Mutating a minibinder against a DUF86 domain-containing protein

The target, a DUF86 domain-containing protein: MLVEKHEQIIQEVLDEIDSALKDSKGLVAHQRRLAFTLSLGAENLLELYFHKQNIMKGGAKLDHRWFKRKKESIFNQLSNQITTPITSVKDLDKFVLLICKIEDNRDELAYGSPTTDIILQKKINLFFELKKVLKC

The starting binder: SLSSMSDEELLAYIASLLAAFKEAVKRGSSDDTEIIARMLMSIRVLEKRAKDEGSLEALREMSRAIVEMHREAN

In silico complex, binder last:
Amino acid sequence: MLVEKHEQIIQEVLDEIDSALKDSKGLVAHQRRLAFTLSLGAENLLELYFHKQNIMKGGAKLDHRWFKRKKESIFNQLSNQITTPITSVKDLDKFVLLICKIEDNRDELAYGSPTTDIILQKKINLFFELKKVLKC
Amino acid sequence: SLSSMSDEELLAYIASLLAAFKEAVKRGSSDDTEIIARMLMSIRVLEKRAKDEGSLEALREMSRAIVEMHREAN
């Protein structure tokens, strides 16, 4: 149930990334959509991971805004969403770092002036690295 | 799947997401970013199907209005 919904959302994010990469007008033409969809995808990847580990609390949901905070605060919020001690989650610090990099400057990408294709490609690469390390 | 939805189904879905967004803002819910992302992805599907420049521009204006609404709520 929840696993299939997360997988569907992640596929939709992958389809948007593919569309952006193939657009002859460049990645900047997709900037606002990428800002929101990469954030959505990162959240769903971590949620999917916790569900596959069978450690997600019933009704728990992650909040992308946590990843703008300091690492200690992020871990405290995550610990409230899972049924096991946060220290038992192998490589969680690596996952959190990648999500923080994806969330970095998200509001400027969403509301601000055009950035560069290089910066947007970097965000896309971070998303694929997150997907790879989560094995999702 | 968004790609399997008709234009009419996508527009109805976008309308339902707009209602959900307004409710999420009232409650201070963290769902607002998910809702906006889904609206923008749904509009993008319609953009790819658009047959004339007038329809395409209307969809782009819708996307801009949605992003502005999110900015004002945050």

All structures and binding changes here are computed predictions, not measurements.

If L40F, in the binder's second helix, were adopted, would it be worth keeping for binding? Result: No, predicted binding declines sharply. L40 rests against target R33 and F36, and with phenylalanine there the binder has no reliable modelled placement. A rigid ring probably does not fit the space that leucine fills. The starting design remains the baseline, the best so far.

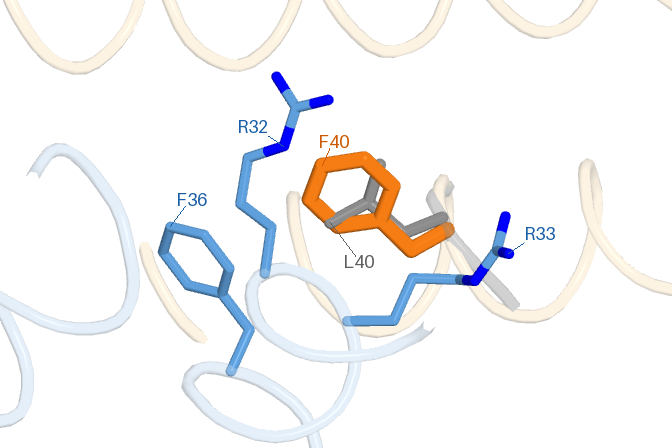
L40F near target R32, R33 and F36, with the old side chain gray, the new one orange and target residues blue. Each close-up shows one of several predicted models, with close polar atoms joined by dashes; a bond that most other predictions lack is treated as absent in the text.

Is predicted binding worse or better with V67H, in the binder's third helix? Result: Much worse. V67 sits against target R32, F36 and Y111, while the mutant yields no trustworthy complex. Histidine is larger and more polar than valine, and either property could be unwelcome on this largely aromatic patch.

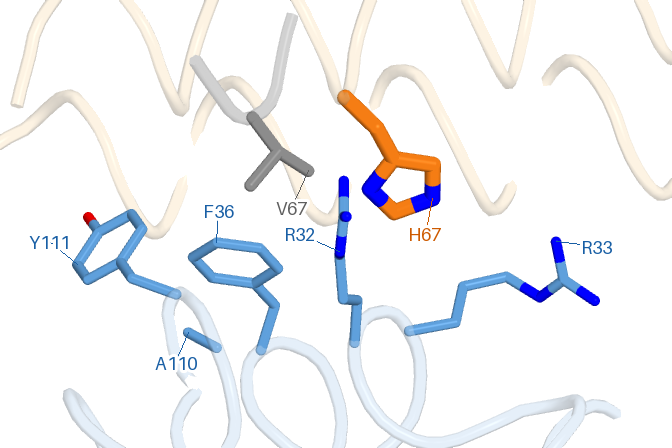
V67H near target R32, R33, F36, A110 and Y111.

True or false: compared with the baseline, L40Y changes predicted binding very little. Result: False; it deteriorates greatly. Leucine's packing on target R33 and F36 again gives way to an uncertain arrangement. Tyrosine and phenylalanine fare alike, which points to their shared ring, rather than the hydroxyl, as the problem.

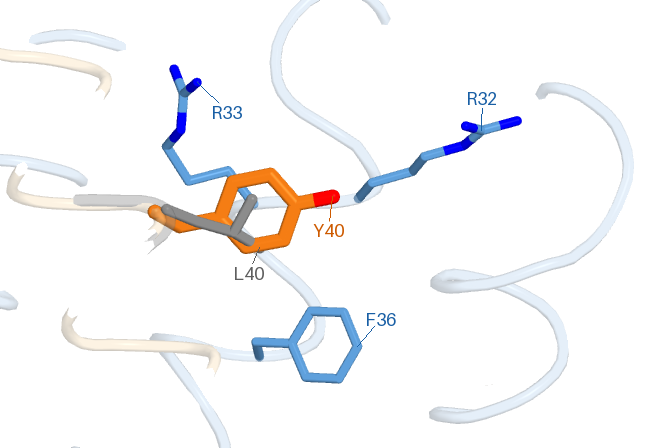
L40Y near target R32, R33 and F36.

Does the R38S mutant, altered in the second helix, still hold onto the target as well as before? Result: No, it is predicted to hold on less well. R38 forms a salt bridge with target E12, whereas the short, neutral serine finds no lasting partner. Binder H70 gains packing on target Y111, but binder E34 ends up near the similarly charged target E43. Losing the charge pair is the likeliest cost.

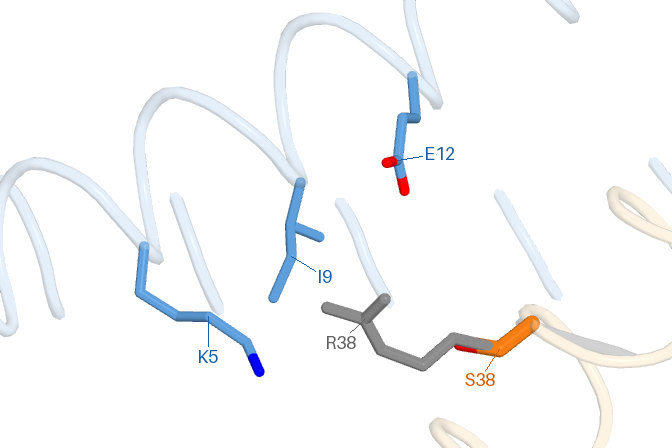
R38S near target K5, I9 and E12.

Would I36Y, also in the second helix, be worth keeping for binding? Result: No, computed binding falls steeply. I36 leans on target F36, and the tyrosine mutant cannot be docked with confidence. Aromatic rings can stack favorably, but only given room, which this position seems to lack.

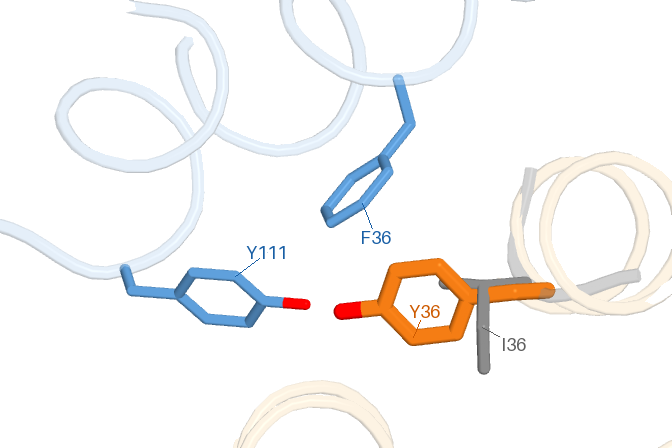
I36Y near target F36 and Y111.

Is binding expected to be worse or better with A37I, one residue along? Result: Far worse. The methyl group of A37 lies against target F36 and T37, and no dependable complex emerges with isoleucine. Alanine probably lets the helix approach so closely that a branched side chain would push the proteins apart.

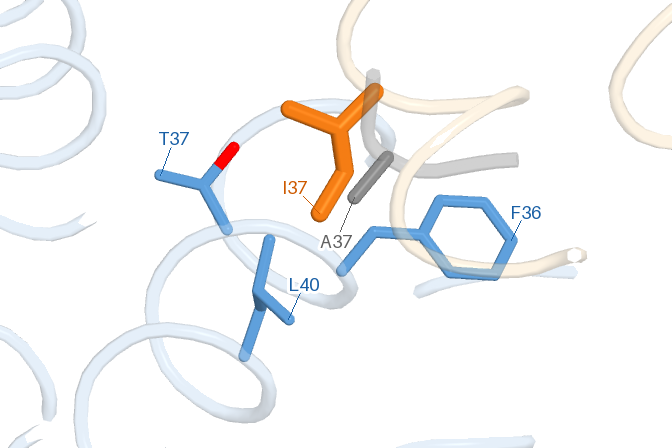
A37I near target F36, T37 and L40.

True or false: T33Y, early in the second helix, leaves predicted binding almost unchanged. Result: False; it deteriorates. T33 hydrogen-bonds to target H64. Tyrosine gives that up, instead hydrogen-bonding to target S39 and the backbone of A35 and F36, and pressing against F36, S39, H64 and R106. Binder E47 also gains a salt bridge to target R33. These contacts do not readily explain the decline, though the lost bond to H64 may matter. A busier interface need not be a better one.

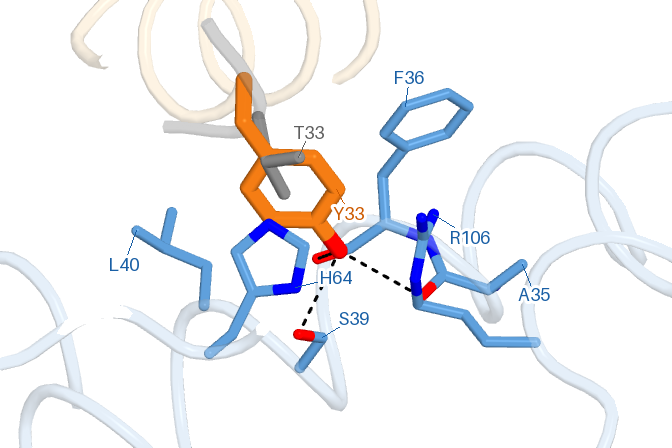
T33Y near target A35, F36, S39, L40, H64 and R106.

Does the T33D mutant hold the target as well as the baseline does? Result: Yes, and it is predicted to hold even better. Aspartate retains threonine's hydrogen bond to target H64, nestles against that residue and adds a salt bridge with target R106. Binder R44 also picks up packing on target H30. A short acid appears well matched to this site, keeping the polar link while answering a nearby positive charge. T33D joins the baseline.

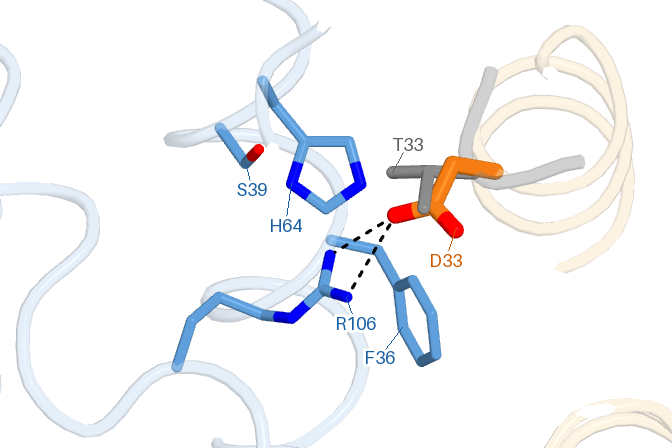
T33D near target F36, S39, H64 and R106.

If H70N were adopted in the third helix, would it be worth keeping? Result: Not especially; predicted binding barely changes. H70 touches target F36 and hydrogen-bonds to target Y111. Asparagine preserves the bond without the packing, and binder E34 comes near the like charge of target E43. The ring seems dispensable as long as a polar group reaches Y111. The baseline keeps H70.

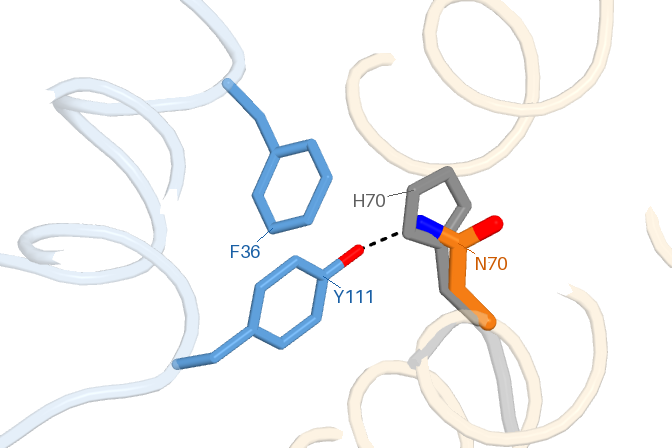
H70N near target F36 and Y111.

Is modelled binding worse or better with S63H, in the same helix? Result: Much worse. S63 only grazes target R33, yet the histidine mutant has no convincing position on the target. A residue that contributes little contact may still need to be small.

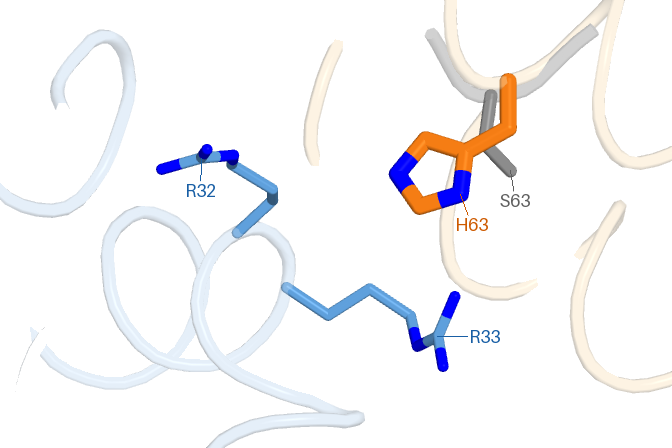
S63H near target R32 and R33.

True or false: E47L, late in the second helix, makes little difference to predicted binding. Result: False; it weakens. In this baseline E47 forms a salt bridge with target R33, which leucine merely brushes. Binder R44 trades packing on target H30 for E16, and binder H70 gains packing on target Y111. Neither shift appears to make up for removing the arginine's negative partner.

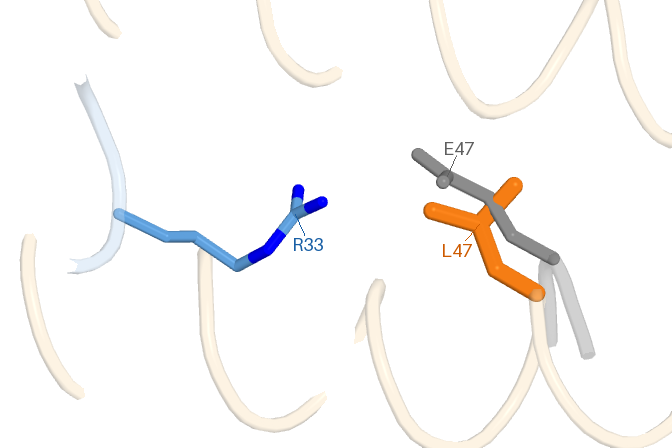
E47L near target R33.

Does the R44H mutant, changed one helical turn earlier, still grip the target as well? Result: Yes, and the predicted grip improves. R44 has a salt bridge to target D23, a hydrogen bond to S19 and packing on H30 and R33, but it also holds its positive charge close to that of R33. Histidine instead hydrogen-bonds to and packs against target E16 and R33. Binder K48 takes over the bond to S19, while binder V67 loses touch with target R32. Relief of repulsion by a mostly neutral ring, together with the new bonds, plausibly outweighs the lost salt bridge. The baseline becomes T33D/R44H.

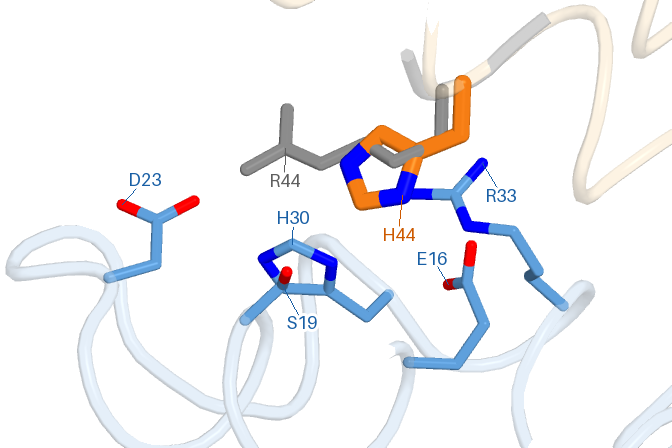
R44H near target E16, S19, D23, H30 and R33.

Would D32A, near the start of the second helix, be worth adopting? Result: Yes, predicted binding improves. Neither aspartate nor alanine makes steady contact with the target here, so the effect is presumably indirect. The backbone of binder G28 gains a hydrogen bond to target R65, and binder A37 settles against target T37. Alanine favors helices, and it removes a charge from between binder D31 and D33, either of which might help seat this segment. The baseline is now D32A/T33D/R44H.

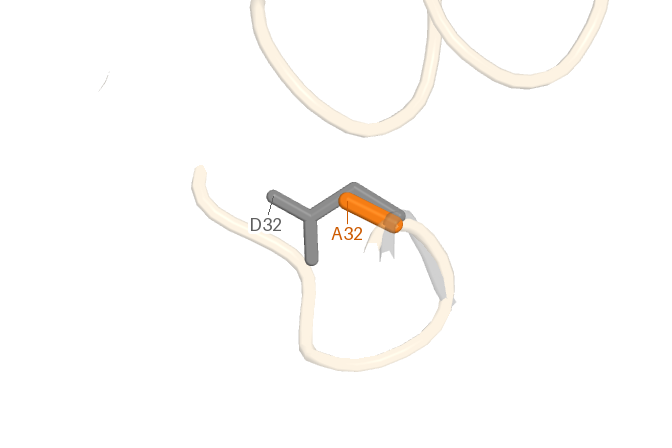
D32A, with no target residue close enough to be drawn.

On this updated baseline, is predicted binding worse or better with S63H? Result: Worse. Serine now has no persistent target contact, and histidine hydrogen-bonds to target R33, while binder H70 adds packing on target Y111. However, binder R38 loses its salt bridge to target E12, and binder V67 comes away from target F36. The larger side chain may disturb how the binder sits, which would fit its setback in both backgrounds.

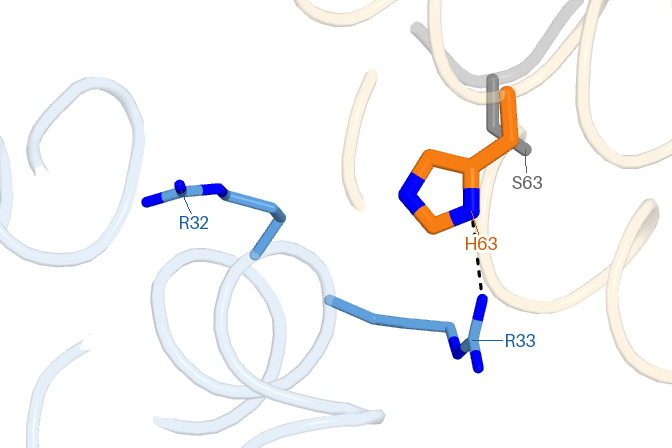
S63H in the updated baseline, near target R32 and R33.

True or false: K48R, late in the second helix, changes computed binding very little. Result: True. Lysine and arginine both hydrogen-bond to target S19. Each is long and positively charged, and they seem interchangeable in this role. K48 stays.

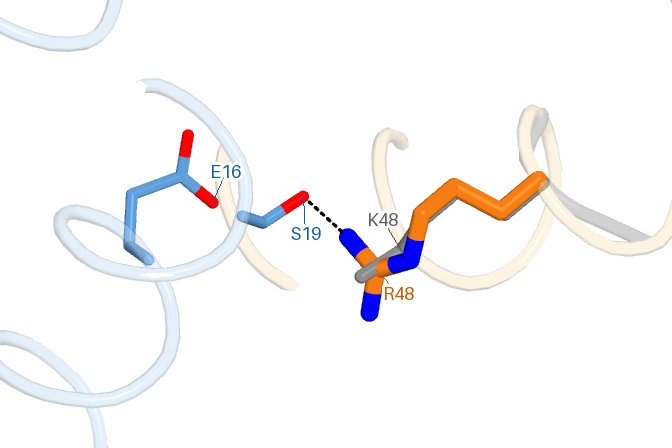
K48R near target E16 and S19.

Does the I36T mutant hold onto the target as well as the baseline? Result: Yes, about as well, by prediction. Threonine packs on target F36 just as isoleucine does, and binder R38 no longer sits near the positive charge of target K5. Set beside I36Y, this suggests that a compact, branched shape matters more here than strong hydrophobicity. With no clear gain, I36 stays.

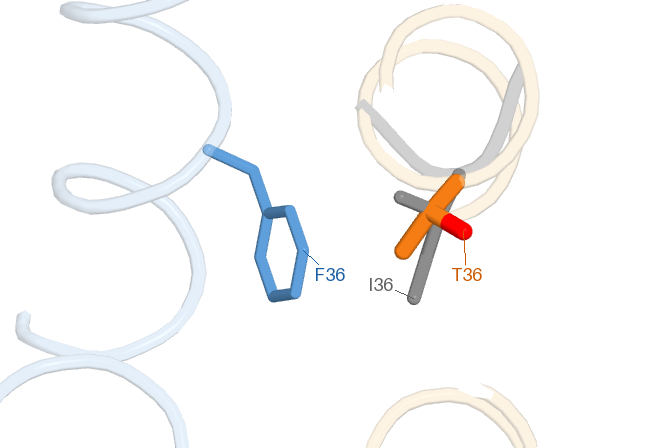
I36T near target F36.

If H70I were adopted, would it be worth keeping for binding? Result: No, predicted binding declines. Isoleucine packs against target F36 and Y111 but cannot supply histidine's hydrogen bond to Y111. Binder R71 gains a bond to the backbone of Y111, but binder V67 loses contact with F36 and binder E34 nears the negative target E43. Since asparagine is tolerated and also shows that E34 shift, the missing side-chain hydrogen bond is a likely cause, perhaps along with the disturbance of V67.

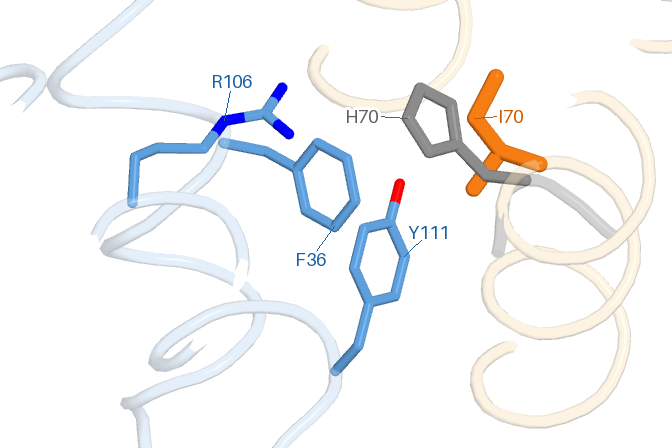
H70I near target F36, R106 and Y111.

The best design overall is D32A/T33D/R44H, with a confidently modelled interface and far better predicted binding than the start: SLSSMSDEELLAYIASLLAAFKEAVKRGSSDADEIIARMLMSIHVLEKRAKDEGSLEALREMSRAIVEMHREAN

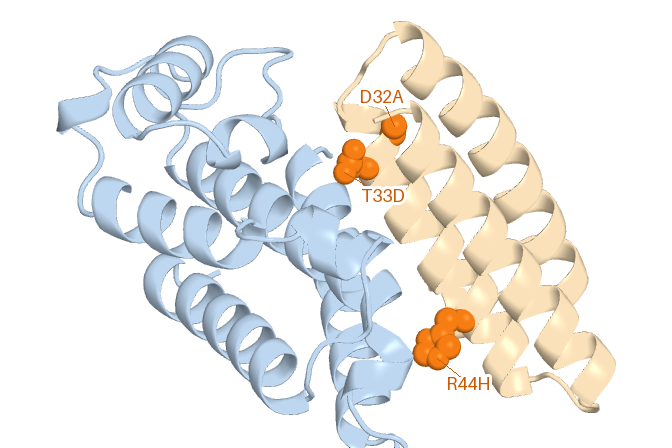
The whole final complex, with the target pale blue, the binder pale orange and side chains that differ from the start as orange spheres.

So what does this target want? The predictions favor a close fit around target F36, supplied by binder I36, A37, L40, V67 and H70. They favor modest side chains there: isoleucine or threonine at 36, alanine at 37, leucine at 40 and valine at 67. Binder position 70 does best with a hydrogen-bonding partner for target Y111, either histidine or asparagine.

Around that center, the predictions favor matched polar groups. Binder D33 serves target H64 and R106, binder R38 pairs with target E12, and binder H44 links target E16 and R33. Lysine or arginine at binder 48 reaches target S19. Glutamate is preferred to leucine at 47, although its salt bridge to target R33 is not evident in the final complex. Alanine at 32 appears to help without touching the target.

The changes to avoid, as modelled, are aromatic rings at binder 33, 36, 40, 63 or 67, extra bulk at 37, removal of the charge at 38 or 47, and a purely hydrophobic side chain at 70. Beside target R33, a mostly neutral hydrogen-bonding residue is favored over another positive charge.